Superoxide dismutase copper chaperones hand copper to the enzyme superoxide dismutase, and the target here is one from Klosneuvirinae, possibly a single domain of it. The site poses a mixed chemical problem. Its strands offer greasy side chains, Ile100, Val101, Phe109 and Phe111, but positive ones, Lys48, Lys102 and Lys108, stand among them, with Arg80 in a nearby loop. A binder has to cover the greasy surface and answer the positive charge, and it can also pair with exposed backbone.

Everything below, structures and outcomes alike, is a computer prediction based on how favorably a model judged the interface; nothing was measured.

Target sequence: MGNSVTKNAIAQIRSHDDTRVLGYIHIDTLDNGNTYIHGELSGLSPGKHAIHIHEKGNPQKCCSGLGDHYNPFNKQHGDRTAIDMYGNKMRHVGDLGNIIVKNDGSCKFAFEDDLVKITGQYSVIGRSIVIHENEDDLGLTNHPDSKKTGNSGKRIAYGIIGYA

Starting binder, a minibinder of 84 residues: QERVIKMKYDIEKIRKEIEEIESDDKYKNSKQIFKLKNKKGKVVDLSVIVDKDGTYYKLVDEDGTDTQLDDKDDILELLEILLK

Predicted complex (target, then binder):
Amino acid sequence: MGNSVTKNAIAQIRSHDDTRVLGYIHIDTLDNGNTYIHGELSGLSPGKHAIHIHEKGNPQKCCSGLGDHYNPFNKQHGDRTAIDMYGNKMRHVGDLGNIIVKNDGSCKFAFEDDLVKITGQYSVIGRSIVIHENEDDLGLTNHPDSKKTGNSGKRIAYGIIGYA
Amino acid sequence: QERVIKMKYDIEKIRKEIEEIESDDKYKNSKQIFKLKNKKGKVVDLSVIVDKDGTYYKLVDEDGTDTQLDDKDDILELLEILLK
Repeated sequence: MGNSVTKNAIAQIRSHDDTRVLGYIHIDTLDNGNTYIHGELSGLSPGKHAIHIHEKGNPQKCCSGLGDHYNPFNKQHGDRTAIDMYGNKMRHVGDLGNIIVKNDGSCKFAFEDDLVKITGQYSVIGRSIVIHENEDDLGLTNHPDSKKTGNSGKRIAYGIIGYA
Repeated sequence: QERVIKMKYDIEKIRKEIEEIESDDKYKNSKQIFKLKNKKGKVVDLSVIVDKDGTYYKLVDEDGTDTQLDDKDDILELLEILLK
């Protein structure tokens, strides 16, 4: 019986009250070791919505049971490209920025990330993806929550990340 | 090879540029970056990437929000949302 490392993960995204399935988000390991995060969702209001990986995959008491943004390296909230003067990441691992929802409520997106992993000590398997009601301000405003959560508002949809 | 083009946002001009890039073999294995500015001064970067397997599009908004898509009509709709 061999131990195989999956290169693919998936989350079924549900509304926060578990009454609707909005779609699926995939997390794939690329040959360069980076992660390709892509999905197709529906039933969201038009415009930008924050997308984050939260530490826990426990949907009880949705959605506080999902915990905070996944932050194993104890950084401030930032966008996916945020770095300090030495080139070190200045974001939570779970800080994925925004997705853009079309006027019909549908969203199709894809981006590459170099911090999210689905193998190893800091794997996101069993954690959650959360879609927020508001846009992530990417840590760039003077709002008191900007450097903590991106002032993204309520958690309106979520999915637990599992092996595909 | 990579080329950067600054222009005022005009959805029909962008559609025409994409159609030329998709149809002309001189753009194979290329990346064209359009820095699109609307009347309010907002800028969105549109990359049109042609590789062996086809054409892909990447948008980067001023705040760093980015997405990659493989459908021309989808990317054009996002441009309208961001730049109208």

In the starting model, the binder's fifth strand and the loop before it met the target's strands, while its second helix covered Ile100 and Lys102. This design was the first parent. A variant became the new parent only if it was predicted to be better.

The first variant carried two changes, T65S in the loop and D66Q at the start of the fifth strand. The result was a large predicted loss, so the parent stayed. In the parent, Thr65 rested against the target's Lys48, Asn98 and Ile100, and Asp66 formed a salt bridge with Arg80. The variant could not be placed reliably on the target, so its new contacts can't be read. One likely factor is that glutamine has no charge to offer Arg80.

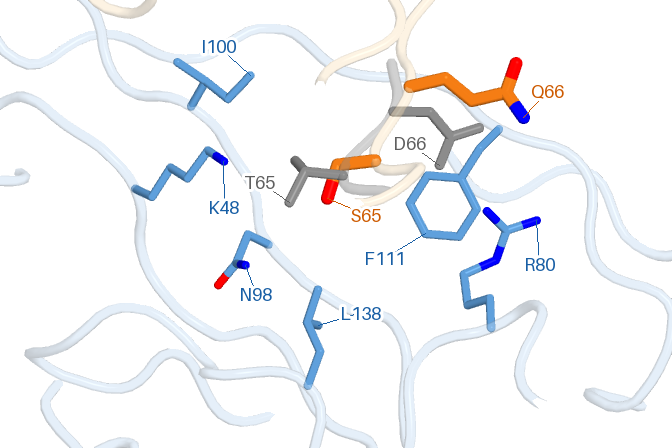
T65S and D66Q, with the old side chains in gray, the new ones in orange and the target's Lys48, Arg80, Asn98, Ile100, Phe111 and Leu138 in blue. Dashes in these pictures mark polar contacts in a single prediction; only those that persist from model to model count as bonds in the text.

Next came D61M, in the loop, together with I81S, on the second helix. Again the prediction was a large loss, and the parent was kept. Asp61 had made a salt bridge with the target's Lys48, and Ile81 had lain against Lys102. With both replaced, the model settled on no dependable arrangement. Methionine cannot supply the negative charge that aspartate held out to Lys48, which may have contributed.

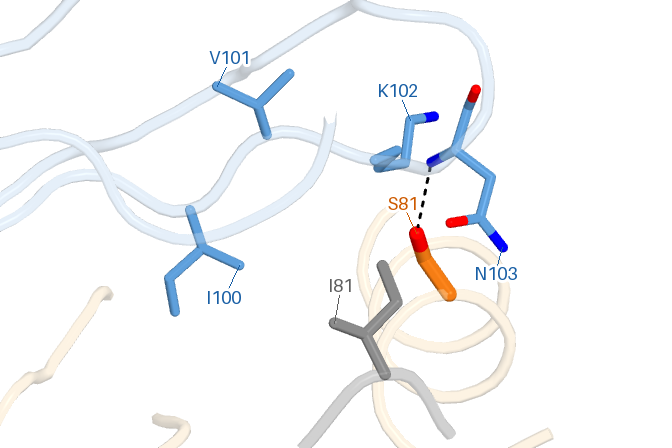
I81S, shown with the target's Ile100, Val101, Lys102 and Asn103.

The third variant paired T67V, on the fifth strand, with L78V, on the second helix. It too brought a large predicted loss and was dropped. The side chain of Thr67 had hydrogen-bonded to the backbone of the target's Ala110, and Leu78 had covered Ile100. The variant's own contacts were too uncertain to interpret. Valine has no hydroxyl, so it cannot make threonine's hydrogen bond, a plausible part of the cost.

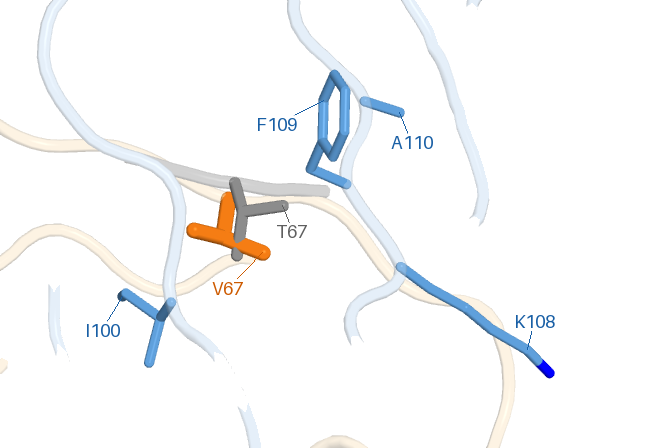
T67V, shown with the target's Ile100, Lys108, Phe109 and Ala110.

D66A returned to the partner of Arg80, this time alongside D71N in a loop. A predicted loss followed, plain rather than large, and the parent stood. Asp66 had held its salt bridge with the target's Arg80, whereas Asp71 had only grazed Lys108. The variant's pose was not trustworthy enough to show what replaced them. Alanine, like glutamine before it, is uncharged, so losing the attraction to Arg80 probably mattered, though D71N can't be excluded.

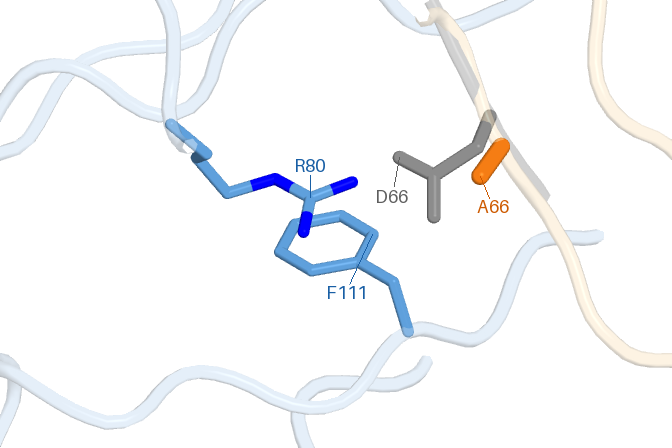
D66A, shown with the target's Arg80 and Phe111.

Two neighbors on the second helix changed next: E77G and L78M. This was a predicted gain, and both changes were carried into the new parent. Glu77 had rested on the target's Lys102, and Gly77 kept only a marginal contact there. Met78 still covered Ile100 and now reached Lys108 as well. Elsewhere, Leu69 met Phe109, and Ile81 met Gly47 and Ile100. Methionine's longer, flexible side chain may explain the added reach, but the two changes were never tested apart.

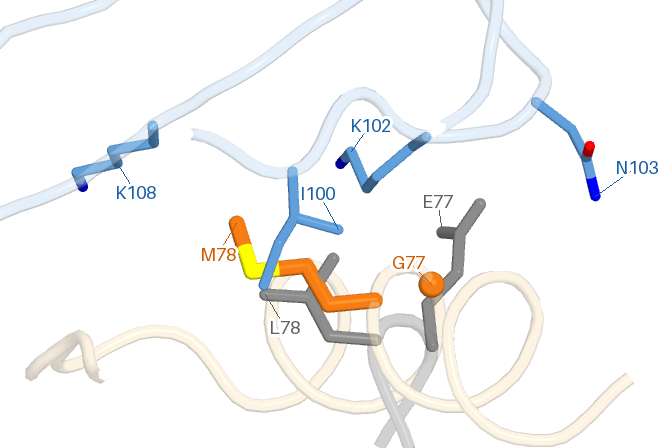
E77G and L78M, shown with the target's Ile100, Lys102, Asn103 and Lys108.

The following variant combined K42E, on the third strand, with D74Q, on the second helix. It was a predicted loss, and the parent was retained. Lys42 had sat near the target's Lys48, positive facing positive, yet Glu42 formed no lasting contact in its place. Gln74 exchanged a salt bridge with Lys102 for a hydrogen bond and still touched Lys108. Lys84 gained a hydrogen bond to Asn103, but Thr65 lost Asn98 and Met78 lost Lys108. The missing charge at position 74 is a reasonable suspect.

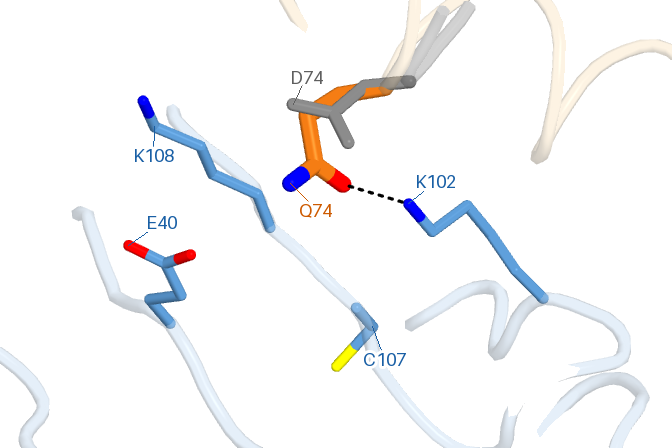
D74Q, shown with the target's Glu40, Lys102, Cys107 and Lys108.

Three changes then arrived together: D63V in the loop, T67I on the fifth strand and M78D on the helix. The outcome was a large predicted loss, leaving the parent in place. Asp63 had bridged to the target's Lys48 and touched Leu138, though it also sat near the like-charged Glu135. Thr67 had bonded to Ala110's backbone, and Met78 had covered Ile100 and Lys108. No reliable new pose emerged. Aspartate at position 78 would set a charge against greasy Ile100, one possible reason among three changes.

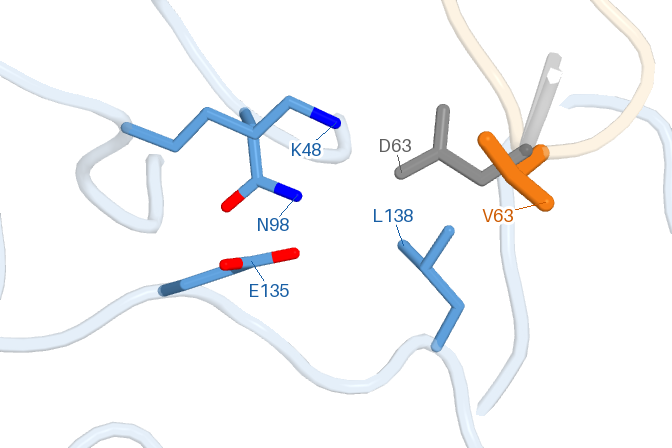
D63V, shown with the target's Lys48, Asn98, Glu135 and Leu138.

D63K and T65S, both in the loop, made up the next variant. It gave a predicted loss, and the parent went on unchanged. Lys63 switched partners, giving up the salt bridge with the target's Lys48 for one with Glu135, and it rested against Leu138 and Leu140. Ser65 hydrogen-bonded to Asp79 but no longer touched Asn98 or Ile100. Lys42 also moved away from Lys48. Adding a positive charge near Lys48 probably invited repulsion that the new bridge did not repay.

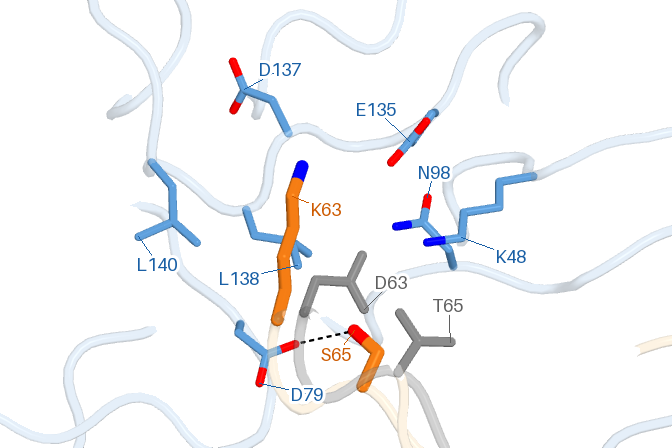
D63K and T65S, shown with the target's Lys48, Asp79, Asn98, Glu135, Asp137, Leu138 and Leu140.

The same loop changed again with D63G and T65V, joined by I81V on the helix. Here the prediction was a gain, and all three changes were carried forward. Gly63 lost aspartate's salt bridge, but its backbone hydrogen-bonded to the target's Lys48 and Asn98. Gly64, itself unchanged, now paired backbone to backbone with Asn98. Val65 rested on Lys48 and Ile100, and Met78 added Lys102. Val81 kept Gly47, Ile100 and Lys102 while losing Val101. Glycine's lack of a side chain may have let the loop come close, though the three changes were not separated.

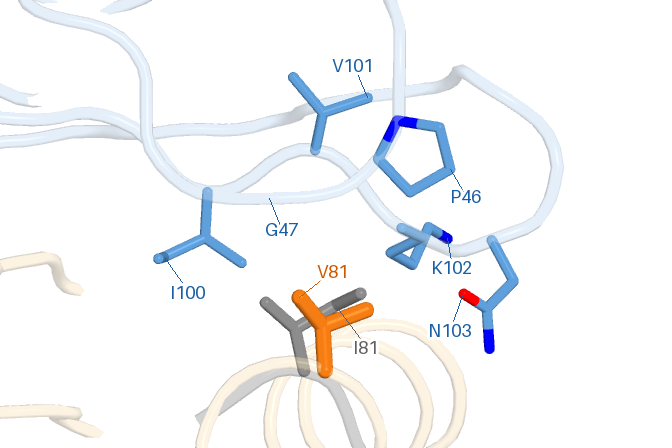
I81V, shown with the target's Pro46, Gly47, Ile100, Val101, Lys102 and Asn103.

T55V, on the fourth strand, and E62G, in the loop, followed. Another predicted gain resulted, and both changes joined the parent. Neither did much at the interface: residue 55 had no lasting contact with the target before or after, and Glu62 had merely brushed Leu138, a contact Gly62 gave up. Val65 did gain contact with Asn98. That is too little to account for the improvement, so its cause remains open.

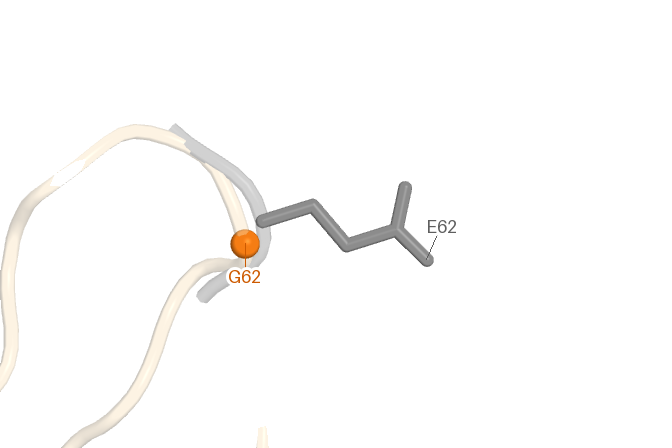
E62G, with no target residue close enough to be drawn.

Another triple variant held G63W in the loop and T67V and L69D on the fifth strand. It was a predicted loss, and the parent survived. Trp63 kept its backbone hydrogen bond to the target's Asn98, lost the one to Lys48 and leaned on Leu140. Val67 still touched Phe109 but lost threonine's bond to Ala110. Asp69 gained a salt bridge with Lys108 at the price of Phe109. Asp66 gained a backbone bond to Arg80 and Gln68 a contact with Ala110, while Met78 lost both Lys102 and Lys108. Tryptophan's bulk may have disturbed the close loop.

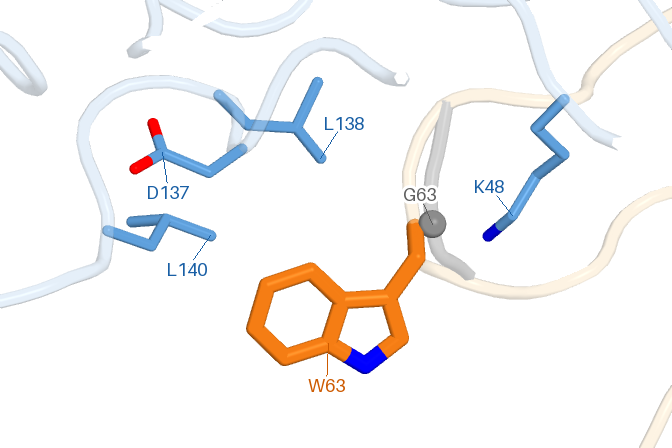
G63W, shown with the target's Lys48, Asp137, Leu138 and Leu140.

G63M and G64Q replaced two adjacent loop glycines. The predicted loss was large, and neither change was kept. Met63 lay against the target's Asp79, without glycine's backbone bonds to Lys48 and Asn98. Gln64 bonded to Lys48 and Glu135 and touched Leu138, but its backbone pairing with Asn98 was gone. Val65 lost Lys48 and Asn98, and Asp66 lost its salt bridge with Arg80, while Asp74 touched Lys108. The new side chains probably kept the loop from sitting as closely as before.

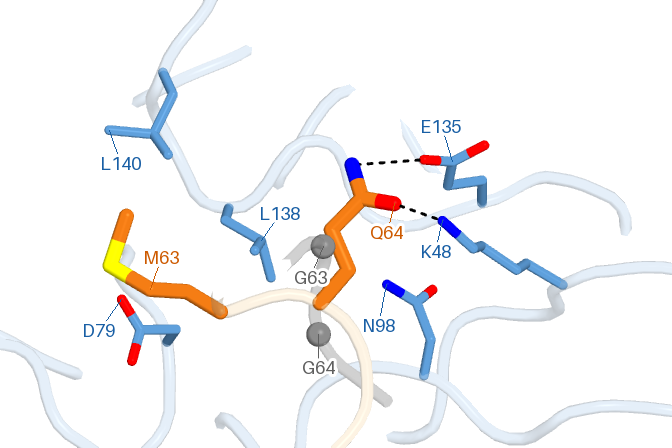
G63M and G64Q, shown with the target's Lys48, Asp79, Asn98, Glu135, Leu138 and Leu140.

K42Y, G64H and M78E were spread over the third strand, the loop and the helix. Together they gave a large predicted loss, and the parent remained. Tyr42 hydrogen-bonded to the target's Lys48. His64 kept the backbone pairing with Asn98 and added contacts with Glu135 and Leu138, yet Gly63 lost its bonds to Lys48 and Asn98, and Val65 lost Asn98. Glu78 held Ile100 and Lys102 but not Lys108. A charge against Ile100 is a poor match, which may be part of the answer.

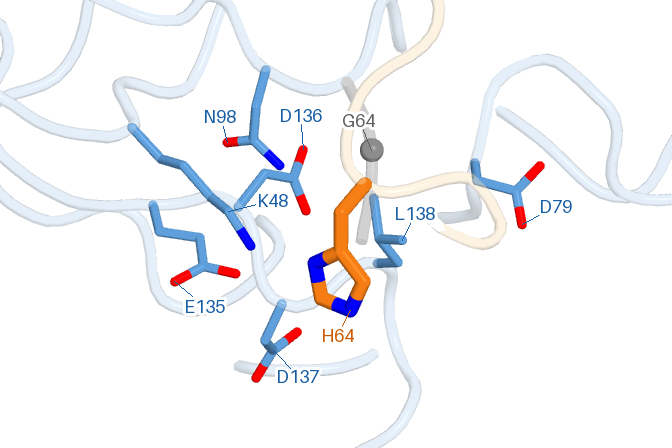
G64H, shown with the target's Lys48, Asp79, Asn98, Glu135, Asp136, Asp137 and Leu138.

On the second helix, G77D was combined with V81Q. A predicted loss left the parent as it was. Asp77 rested more firmly on the target's Lys102 than Gly77 had. Gln81 touched Gly47 and Ile100 but gave up Lys102. Asp74 reached Lys108, and Lys84 bonded to Asn103. With contacts gained as well as lost, the list alone doesn't settle the matter; polar glutamine beside Ile100 is one candidate.

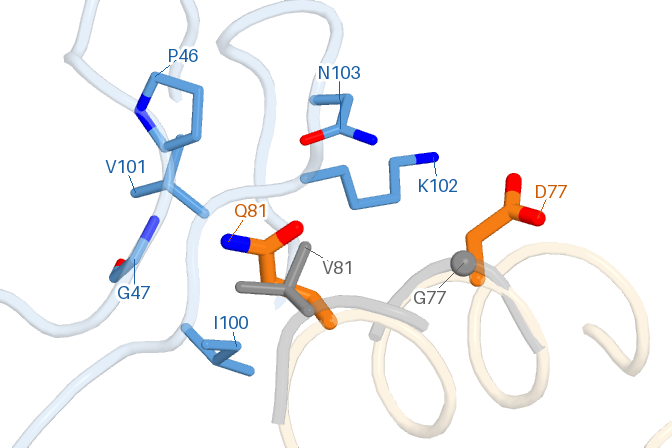
G77D and V81Q, shown with the target's Pro46, Gly47, Ile100, Val101, Lys102 and Asn103.

G64L, in the loop, was joined by G77W, on the helix. This was a large predicted loss, and the parent was kept. Leu64 touched the target's Leu138 and retained only part of its backbone bonding to Asn98, while Trp77 lay on Lys102. The whole binder shifted, Gly63 lost its bonds to Lys48 and Asn98, and Val65 lost Asn98. Two bulky side chains in place of glycines could well have forced that shift.

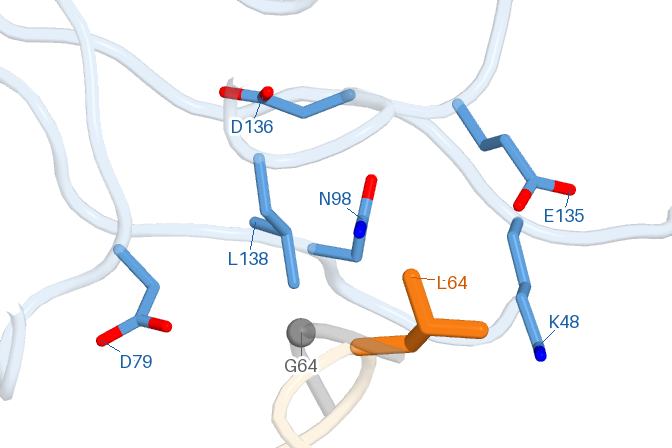
G64L, shown with the target's Lys48, Asp79, Asn98, Glu135, Asp136 and Leu138.

The overall best was therefore the variant that added T55V and E62G, on top of E77G, L78M, D63G, T65V and I81V. Its predicted gain over the starting design was large, and its interface was modelled with confidence.

Final binder: QERVIKMKYDIEKIRKEIEEIESDDKYKNSKQIFKLKNKKGKVVDLSVIVDKDGVYYKLVDGGGVDTQLDDKDDILGMLEVLLK

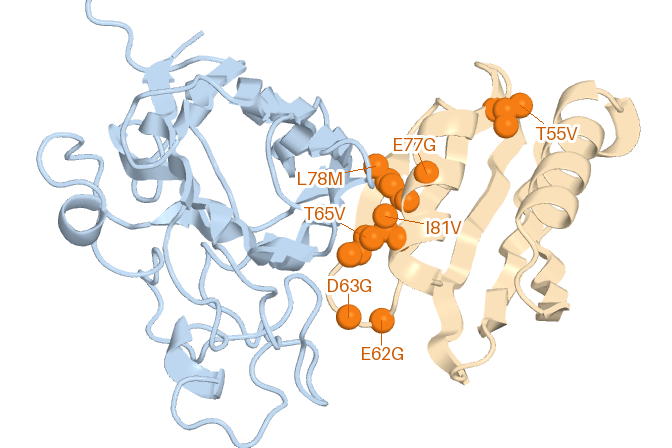
The whole final complex, with the target in pale blue, the binder in pale orange and the side chains that differ from the start as orange spheres.

For this target, the predictions favor a loop that comes in close, flanked by acids and small greasy residues. Binder positions 63 and 64 seem to want glycine, whose backbone can bond to the target's Lys48 and Asn98; every larger side chain tried in place of these glycines came with a loss. Position 65 suits valine against Lys48, Asn98 and Ile100, while serine appeared only in losing variants. Aspartate is favored at 61 for Lys48, at 66 for Arg80 and at 74 for Lys102 and Lys108; uncharged replacements there all accompanied losses. Threonine fits 67, where its side chain reaches Ala110's backbone and valine or isoleucine cannot. Leucine at 69 serves Phe109 better than aspartate did.

On the helix, position 78 favors long, greasy methionine over valine or an acid, and 81 favors valine or isoleucine over serine or glutamine. Glycine at 77 belonged to the best design, and both aspartate and tryptophan there came with losses. What to avoid, then, is bulk in the loop, charge against Ile100 and the loss of acids that face lysine or arginine. Nearly all these changes were tested in company, so each lesson is a lead for single-change tests, not a settled rule.